# Nanobody interface changes against a truncated hemoglobin

The target is a group I truncated hemoglobin from uncultured Roseobacter sp.

Target sequence: MSSTFQKYGGFGAVSRVVLSFYEKVLDSDIVGHHFDGVDMPPLMDHQTKFVSALMGGPHAMTDDRLAHVHHALEITVAEFEEIVGLLSEAMREHGMAEADIRQVARDFEARRGFILRPGVQ

Starting nanobody, numbered sequentially along the chain: QVQLQESGGGVVGPGGSLRLACAFSGRINSNFVFAWFRQTPGEERDFVAAISWSSGSTSYGDFVEGRFTITRDNAKNTVNLQMNFLKPEDTADYYCAAFEAYPWNVRDEYWGQGTQVTVSS

This is the structural model for those sequences.
Amino acid sequence: MSSTFQKYGGFGAVSRVVLSFYEKVLDSDIVGHHFDGVDMPPLMDHQTKFVSALMGGPHAMTDDRLAHVHHALEITVAEFEEIVGLLSEAMREHGMAEADIRQVARDFEARRGFILRPGVQ
Amino acid sequence: QVQLQESGGGVVGPGGSLRLACAFSGRINSNFVFAWFRQTPGEERDFVAAISWSSGSTSYGDFVEGRFTITRDNAKNTVNLQMNFLKPEDTADYYCAAFEAYPWNVRDEYWGQGTQVTVSS
């Protein structure tokens, strides 16, 4: 069984999804403020690797010890859910099947502990 | 590039206090999180505290138990760690670090040279 990454065309396809995703993120009244003043092109390459891993592509090494650092951003449940929704929307616009979108969303959900501070609402 | 310089380390008796300072230079954005880590020889670095540069939101390692306070001074480009009720097990090299953190990952990290804290009777 091939990964979602391979099924939909590897890094090239993922980078197009990521571009659409970040267009939505930058326009979001909920999460867009996290990207004020950010140099987007270098970030897009980094983010393409992250989303590729969520889709079953080559693994990016994640340093879990940095979760505590990341928790200082105080990402809310509403922000987390917005991010998952916008990624799902971008994947749908690029022709991904709903079952595959739900699987990627589940894999993103597995990172809740890295993204959200324990007990946050 | 961000450059970090720690100061304020030294020798103190048990129950005493020290204030560490971290001065930084270079360009940062609203996504920067500053942190203190500590390390004893032969061990991995332990997370001590973090603060979001833009919001002032904080995170602390479990061993801190309310004894340390991280603060920022945006006007002076400094991050400080007030350490109270120091114990011999707090003896370590303390490192200031800066991280460019986004809602679901960390892109870049920068480290200072460290400052030694010794707690001895």
């Amino acid at each position: 069984m091939s990964s979602t990454f391979q099924k939909y065309g590897g890094f090239g396809a993922v980078s197009r999804v990521v571009l659409s995703f970040y267009e939505k993120v930058l326009d979001s009244d909920i999460v867009g403020h996290h990207f004020d003043g950010v140099d987007m092109p270098p970030l897009m390459d980094h983010q393409t690797k992250f989303v590729s891993a969520l889709m079953g592509g080559p693994h990016a090494m994640t340093d879990d010890r940095l979760a505590h650092v990341h928790h200082a951003l105080e990402i809310t449940v509403a922000e987390f859910e917005e991010i998952v929704g916008l990624l799902s929307e971008a994947m749908r616009e690029h022709g991904m099947a709903e079952a595959d979108i739900r699987q990627v969303a589940r894999d993103f959900e597995a990172r809740r502990g890295f993204i959200l501070r324990p007990g946050v609402q | 590039q961000v450059q970090l310089q720690e100061s304020g380390g030294g020798v103190v008796g048990p129950g005493g206090s020290l204030r560490l300072a971290c001065a930084f230079s270079g360009r940062i954005n609203s996504n920067f999180v500053f942190a203190w880590f500590r390390q004893t020889p032969g061990e991995e670095r332990d997370f001590v505290a973090a603060i979001s540069w833009s919001s002032g939101s904080t995170s602390y390692g479990d061993f801190v138990e309310g004894r340390f306070t991280i603060t920022r001074d945006n006007a002076k480009n400094t991050v400080n760690l007030q350490m109270n009720f120091l114990k011999p097990e707090d003896t370590a090299d303390y490192y200031c670090a800066a991280f460019e953190a986004y809602p679901w990952n960390v892109r870049d990290e920068y480290w200072g040279q460290g400052t030694q804290v010794t707690v001895s009777s």

All structures and outcomes here are computed predictions, and none has been measured in an assay.

## CDR3 and neighbouring loop contacts

Trial 1 combines Asn105Asp and Arg107Tyr in the binder's CDR3. Asn105 hydrogen-bonds to target Gln47, and Arg107 rests against target Leu43 and His46. The pair is predicted to improve binding and becomes the baseline. Asp105 forms a salt bridge with target Arg111, hydrogen-bonds to His46 and Thr62, and touches Phe50. Tyr107 keeps the arginine's partners and adds target Pro42. Placing a carboxylate near Arg111 plausibly helps, although the two changes are not tested separately.

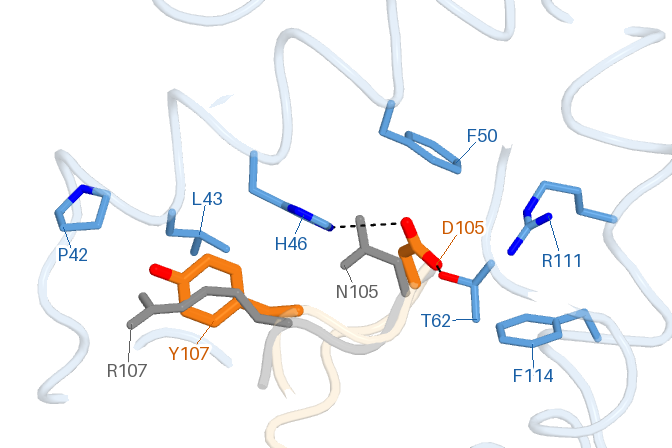
Asn105Asp and Arg107Tyr near target His46, Thr62 and Arg111, with old side chains in gray, new ones in orange and target residues in blue. Dashes in these pictures mark polar contacts in a single prediction; the text follows the consensus of the predictions, so the two can differ.

Trial 2 makes Ser30Asn in CDR1, where the serine has no lasting contact with the target. The change is predicted to be neutral and is not kept. Asparagine finds no steady partner either, which probably explains the lack of effect.

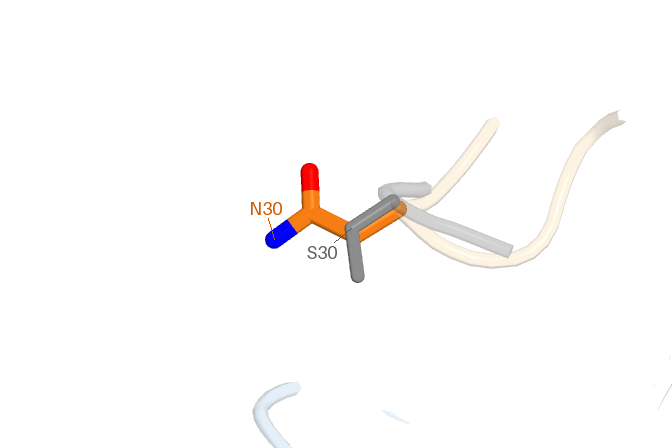
Ser30Asn, with no target residue near enough to be drawn.

Trial 3 pairs Ser59Ala in CDR2 with Asp105Thr in CDR3. Ser59 hydrogen-bonds to the backbone of target His68, while Asp105 engages target His46, Thr62, Phe50 and Arg111. By the model, this variant is less likely to bind, so the baseline stands. Ala59 only grazes His68, and Thr105 merely lies against target Gln47. Binder Val106 also loses contact with target Leu66. Removing the salt bridge and its accompanying hydrogen bonds is a likely cost, but the effect belongs to the pair.

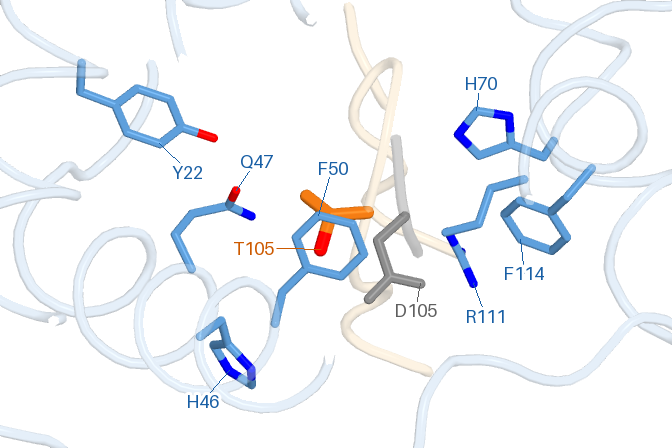
Asp105Thr among target His46, Gln47, Phe50 and Arg111.

Trial 4 introduces Pro103Phe in CDR3. The proline nestles among target His34, Phe35, Ile75 and Ile83. Predicted binding is essentially unchanged, and proline stays. Phenylalanine retains all four partners and reaches target Val31 and Glu79, while binder Ala101 loses target Leu73. This largely hydrophobic site appears to have room for a bigger ring without rewarding it.

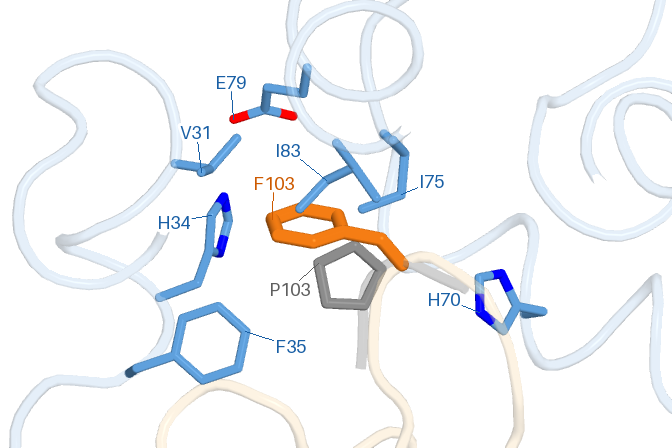
Pro103Phe beside target Val31, His34, Phe35, Ile75 and Ile83.

## CDR2 and the flanks of CDR3

Trial 5 makes one change in each binder loop: Asn29Pro, Ser57Gly and Asp108Tyr. Asn29 brushes target Val38, Ser57 hydrogen-bonds to target Glu74 and Arg117, and Asp108 has no stable partner. Together they are predicted to be beneficial, and all three enter the baseline.

The new residues make only light contact: Pro29 with target Gly37, Gly57 with Ala72 and Glu74, and Tyr108 with His46. Their neighbours gain more. Binder Ser30 bonds to the backbone of target Asp36, binder Asn31 trades its bond to target His34 for contact with Val38, and binder Ser59 meets target His71. Proline restricts a backbone and glycine frees it, so the loops may settle differently, but no single change can be credited.

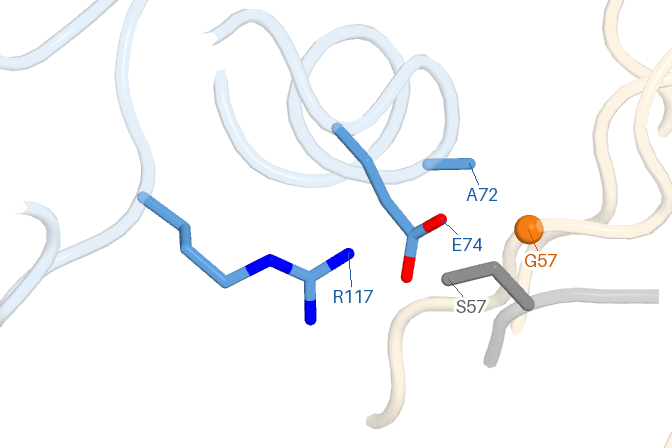
Ser57Gly next to target Ala72, Glu74 and Arg117.

Trial 6 combines Arg27Thr in CDR1, Ser52Thr in CDR2 and Phe99Pro in CDR3. Arg27 makes no persistent contact, Ser52 skims target Ala72 and Leu73, and Phe99 covers target Leu66 and Val69. The set is predicted to impair binding severely and is discarded. Thr27 remains unengaged, and Thr52 gains hydrogen bonds to the backbone of Ala72 and Leu73, but Pro99 loses both of the phenylalanine's partners. Lost hydrophobic packing, perhaps with a distorted CDR3 base, is the most plausible cause.

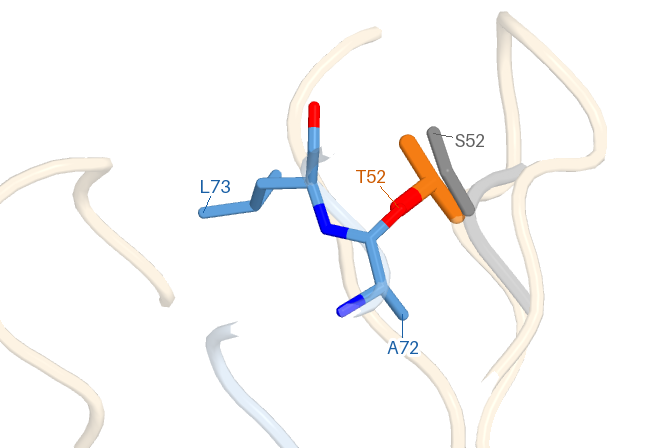
Ser52Thr beside target Ala72 and Leu73.

Trial 7 changes adjacent CDR3 residues with Phe99Glu and Glu100Asp. Phe99 lies on target Leu66 and Val69, whereas Glu100 has only a glancing contact with target His46. The model makes this variant much less likely to bind, and neither change is retained. Glu99 still touches Val69 and bonds to the backbone of target His70, but gives up Leu66. Asp100 holds no steady contact. A carboxylate probably suits this nonpolar patch poorly, and together with trial 6 the result suggests that the aromatic ring matters.

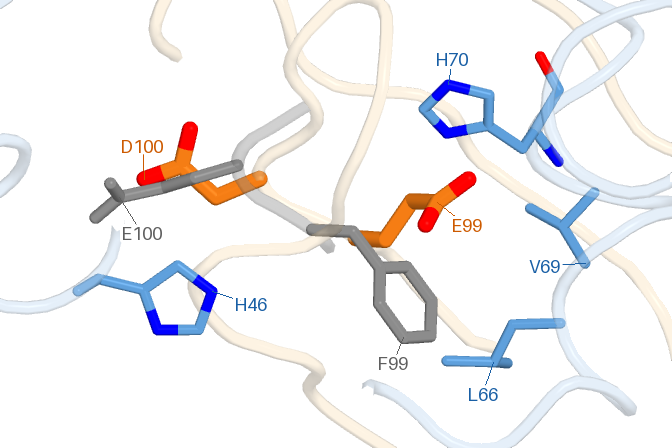
Phe99Glu and Glu100Asp near target His46, Leu66, Val69 and His70.

Trial 8 returns three binder positions to their starting residues through Gly57Ser, Asp105Asn and Tyr107Arg. Gly57 lightly touches target Ala72 and Glu74. Asp105 engages target Phe50, Thr62 and Arg111, and Tyr107 lies against target His46 and bonds to its backbone. The combination is predicted to be strongly deleterious, leaving the baseline in place.

Ser57 regains a hydrogen bond to Glu74, and Asn105 keeps Phe50 and bonds to His46. However, the salt bridge, the bond from position 105 to Thr62 and the tyrosine's hydrogen bond all disappear. As in trial 3, losing the charge at 105 is a likely contributor, though the other reversions may share responsibility.

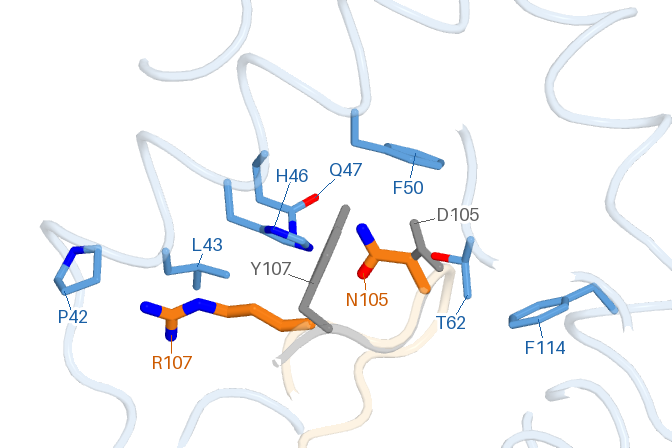
Asp105Asn and Tyr107Arg near target Pro42, His46, Phe50 and Thr62.

Trial 9 makes Ser52Ala and Ser59Val in CDR2. Ser52 sits at the edge of target Ala72 and Leu73. Ser59 bonds to the backbone of target His68 and touches His71 and Ala72. The predicted effect is neutral, so both serines remain. Ala52 rests on Ala72, and Val59 contacts all three former partners without the hydrogen bond. That bond seems dispensable when packing replaces it.

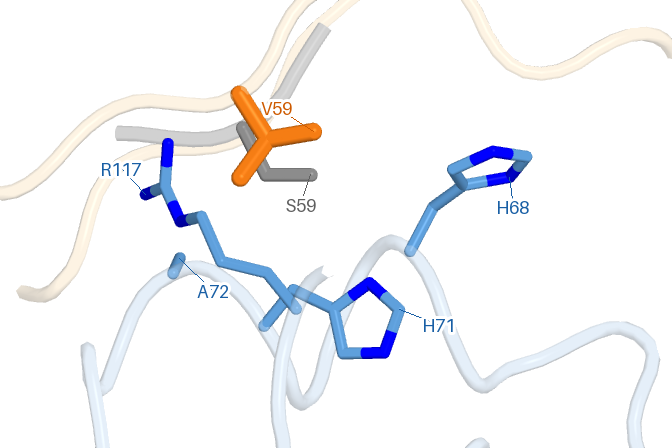
Ser59Val against target His68, His71 and Ala72.

Trial 10 tests Gly57Leu alone, at the CDR2 position that just reaches target Ala72 and Glu74. Leucine is predicted to impair binding sharply and is not adopted. It presses against Glu74, while binder Ser59 loses target His71, as it also does when serine occupies position 57. A side chain here may shift the loop or deny it a conformation open to glycine, and a hydrophobic one offers little to an acidic neighbour.

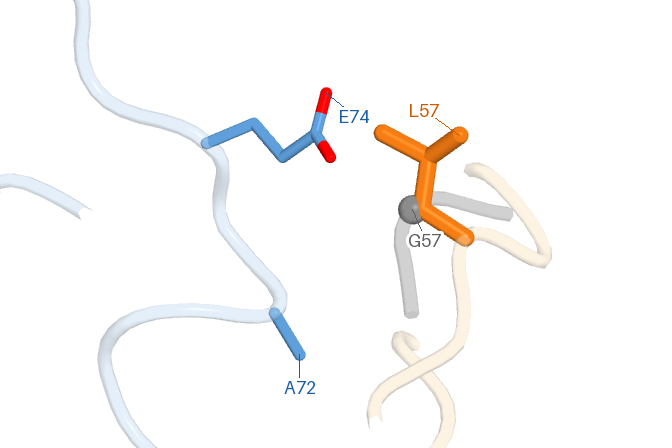
Gly57Leu beside target Ala72 and Glu74.

## CDR3 beside target Phe35

Trial 11 removes a hydroxyl from CDR3 with Tyr102Phe. The tyrosine contacts target Phe35, Val38 and Leu43, and its backbone hydrogen-bonds to target His70. By the model, binding is about as likely as before, and the baseline is unchanged. Phe102 preserves these interactions and adds target Met40 and Gln47. Neither the hydroxyl nor the extra contacts appear to count for much.

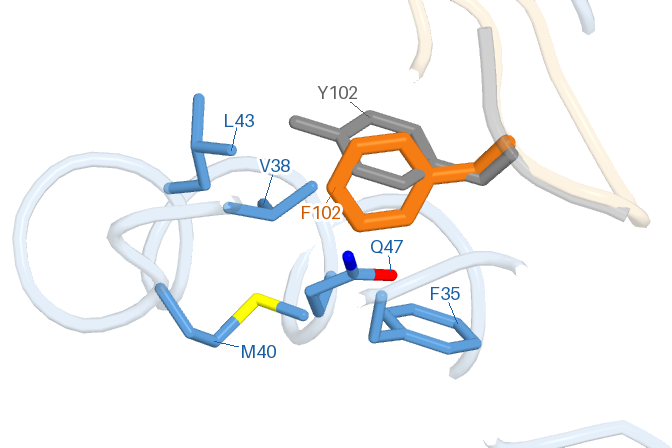
Tyr102Phe among target Phe35, Val38, Met40, Leu43 and Gln47.

Trial 12 makes Tyr102Thr, replacing the same ring that spans target Phe35, Val38 and Leu43. This variant is more likely to bind, by the model, and becomes the baseline. Thr102 keeps only Phe35 and the backbone bond to target His70. However, binder Pro103 regains target Ile75, and binder Trp104 gains contact with target Tyr22 and a backbone hydrogen bond to Arg111. A compact residue at 102 may let the neighbouring tryptophan seat better in its pocket.

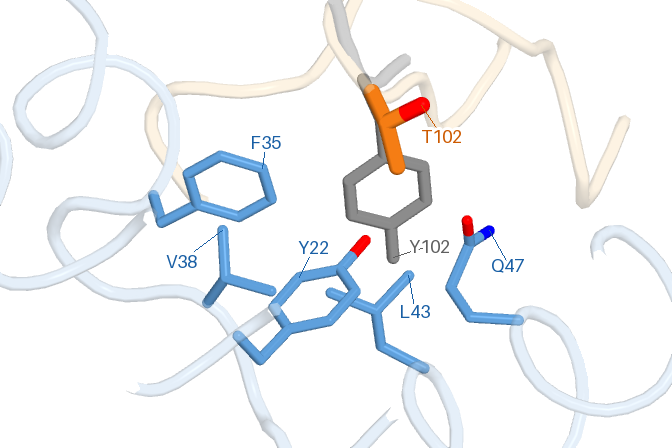
Tyr102Thr near target Tyr22, Phe35, Val38 and Leu43.

Trial 13 combines Gly57Leu, Thr102His and Pro103Thr. Gly57 borders target Ala72 and Glu74, Thr102 touches target Phe35, and Pro103 fits among target His34, Phe35, Ile75 and Ile83. A large loss of binding is predicted, and the set is dropped. Leu57 contacts Ala72 and Glu74, while binder Ser59 loses target His71 and Ala72. His102 reaches target Leu43, Thr103 loses Ile83, and binder Trp104 loses its bond to target Arg111. Leu57 alone is strongly deleterious in the prediction for trial 10, so the cost of the CDR3 changes remains uncertain.

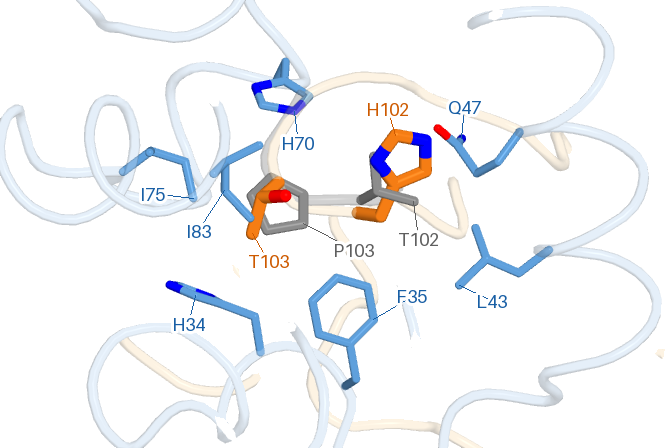
Thr102His and Pro103Thr near target His34, Phe35, Leu43 and Ile83.

Trial 14 pairs Thr58Trp in CDR2 with Thr102Lys in CDR3. Thr58 hydrogen-bonds through its backbone to target Arg117. Thr102 does likewise to target His70 and also touches Phe35. The pair is predicted to be highly deleterious, and both threonines stay. The new residues preserve these contacts, so their direct interactions do not explain the result. Binder Trp104 again loses its bond to target Arg111. A long, charged lysine may fit poorly beside Phe35, but the tryptophan at 58 could also be responsible.

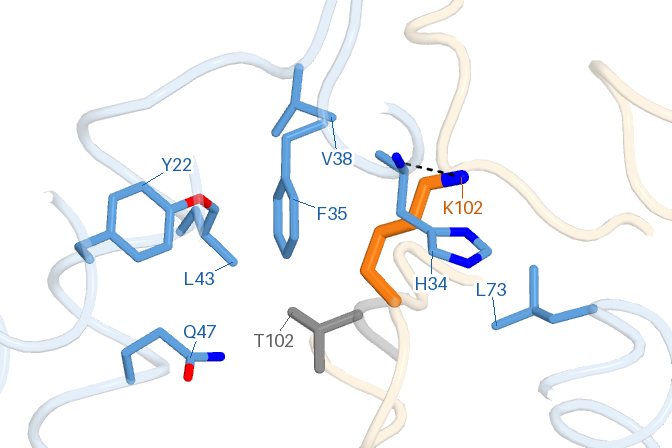
Thr102Lys near target Phe35, Val38, Leu43 and Gln47.

## CDR2 beside target His68

Trial 15 makes Ser59Tyr, where the serine bonds to the backbone of target His68 and touches His71 and Ala72. The change is predicted to have no clear effect on binding and is not kept. Tyrosine loses the hydrogen bond but contacts all three residues, plus target Arg117 and Pro118. As with valine, added packing seems to balance the lost bond.

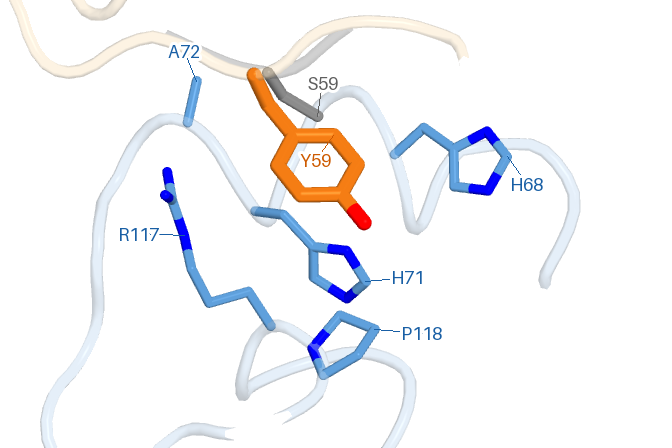
Ser59Tyr alongside target His68, His71, Ala72, Arg117 and Pro118.

## The final interface

The best design overall comes from trial 12 and carries Asn29Pro, Ser57Gly, Tyr102Thr, Asn105Asp, Arg107Tyr and Asp108Tyr. It is predicted to bind far better than the starting nanobody, and its interface is modelled with confidence.

Final sequence: QVQLQESGGGVVGPGGSLRLACAFSGRIPSNFVFAWFRQTPGEERDFVAAISWSSGGTSYGDFVEGRFTITRDNAKNTVNLQMNFLKPEDTADYYCAAFEATPWDVYYEYWGQGTQVTVSS

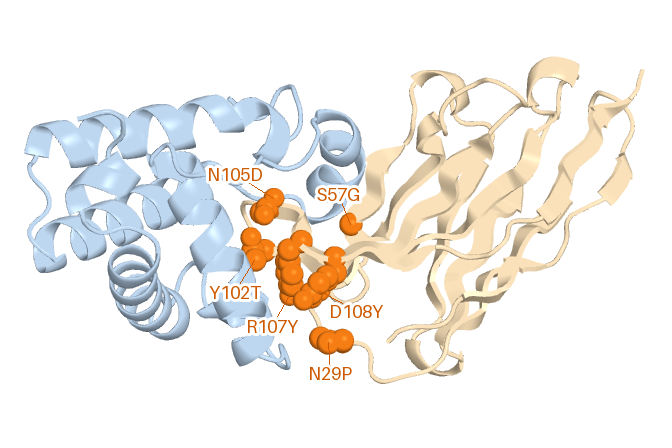
The final complex, with the target in pale blue, the binder in pale orange and side chains that differ from the start as orange spheres.

The predictions favor an interface centred on CDR3. Binder Trp104, which no trial replaces, fills a largely hydrophobic pocket lined by target Phe21, Tyr22, Val25, Phe35, Phe50, Ile83, Phe108 and Ile115. Before it, compact threonine is preferred to an aromatic ring at 102, and either proline or phenylalanine serves at 103. After it, the favored pairing is an acidic residue at 105, facing target Arg111 and Thr62, with tyrosine at 107 against target Leu43 and His46.

A second hydrophobic patch, around target Leu66 and Val69, appears to need binder Phe99, supported on Val69 by binder Val33, Phe37 and Phe47. In CDR2, glycine is favored at 57, whereas 59 accepts serine, valine or tyrosine.

The clearest single change to avoid is leucine at 57. Evidence from combined changes also argues against proline or glutamate at 99, an uncharged residue at 105 and, less certainly, histidine or lysine at 102. Extra bulk at 59 or 103 adds contacts without improving predicted binding.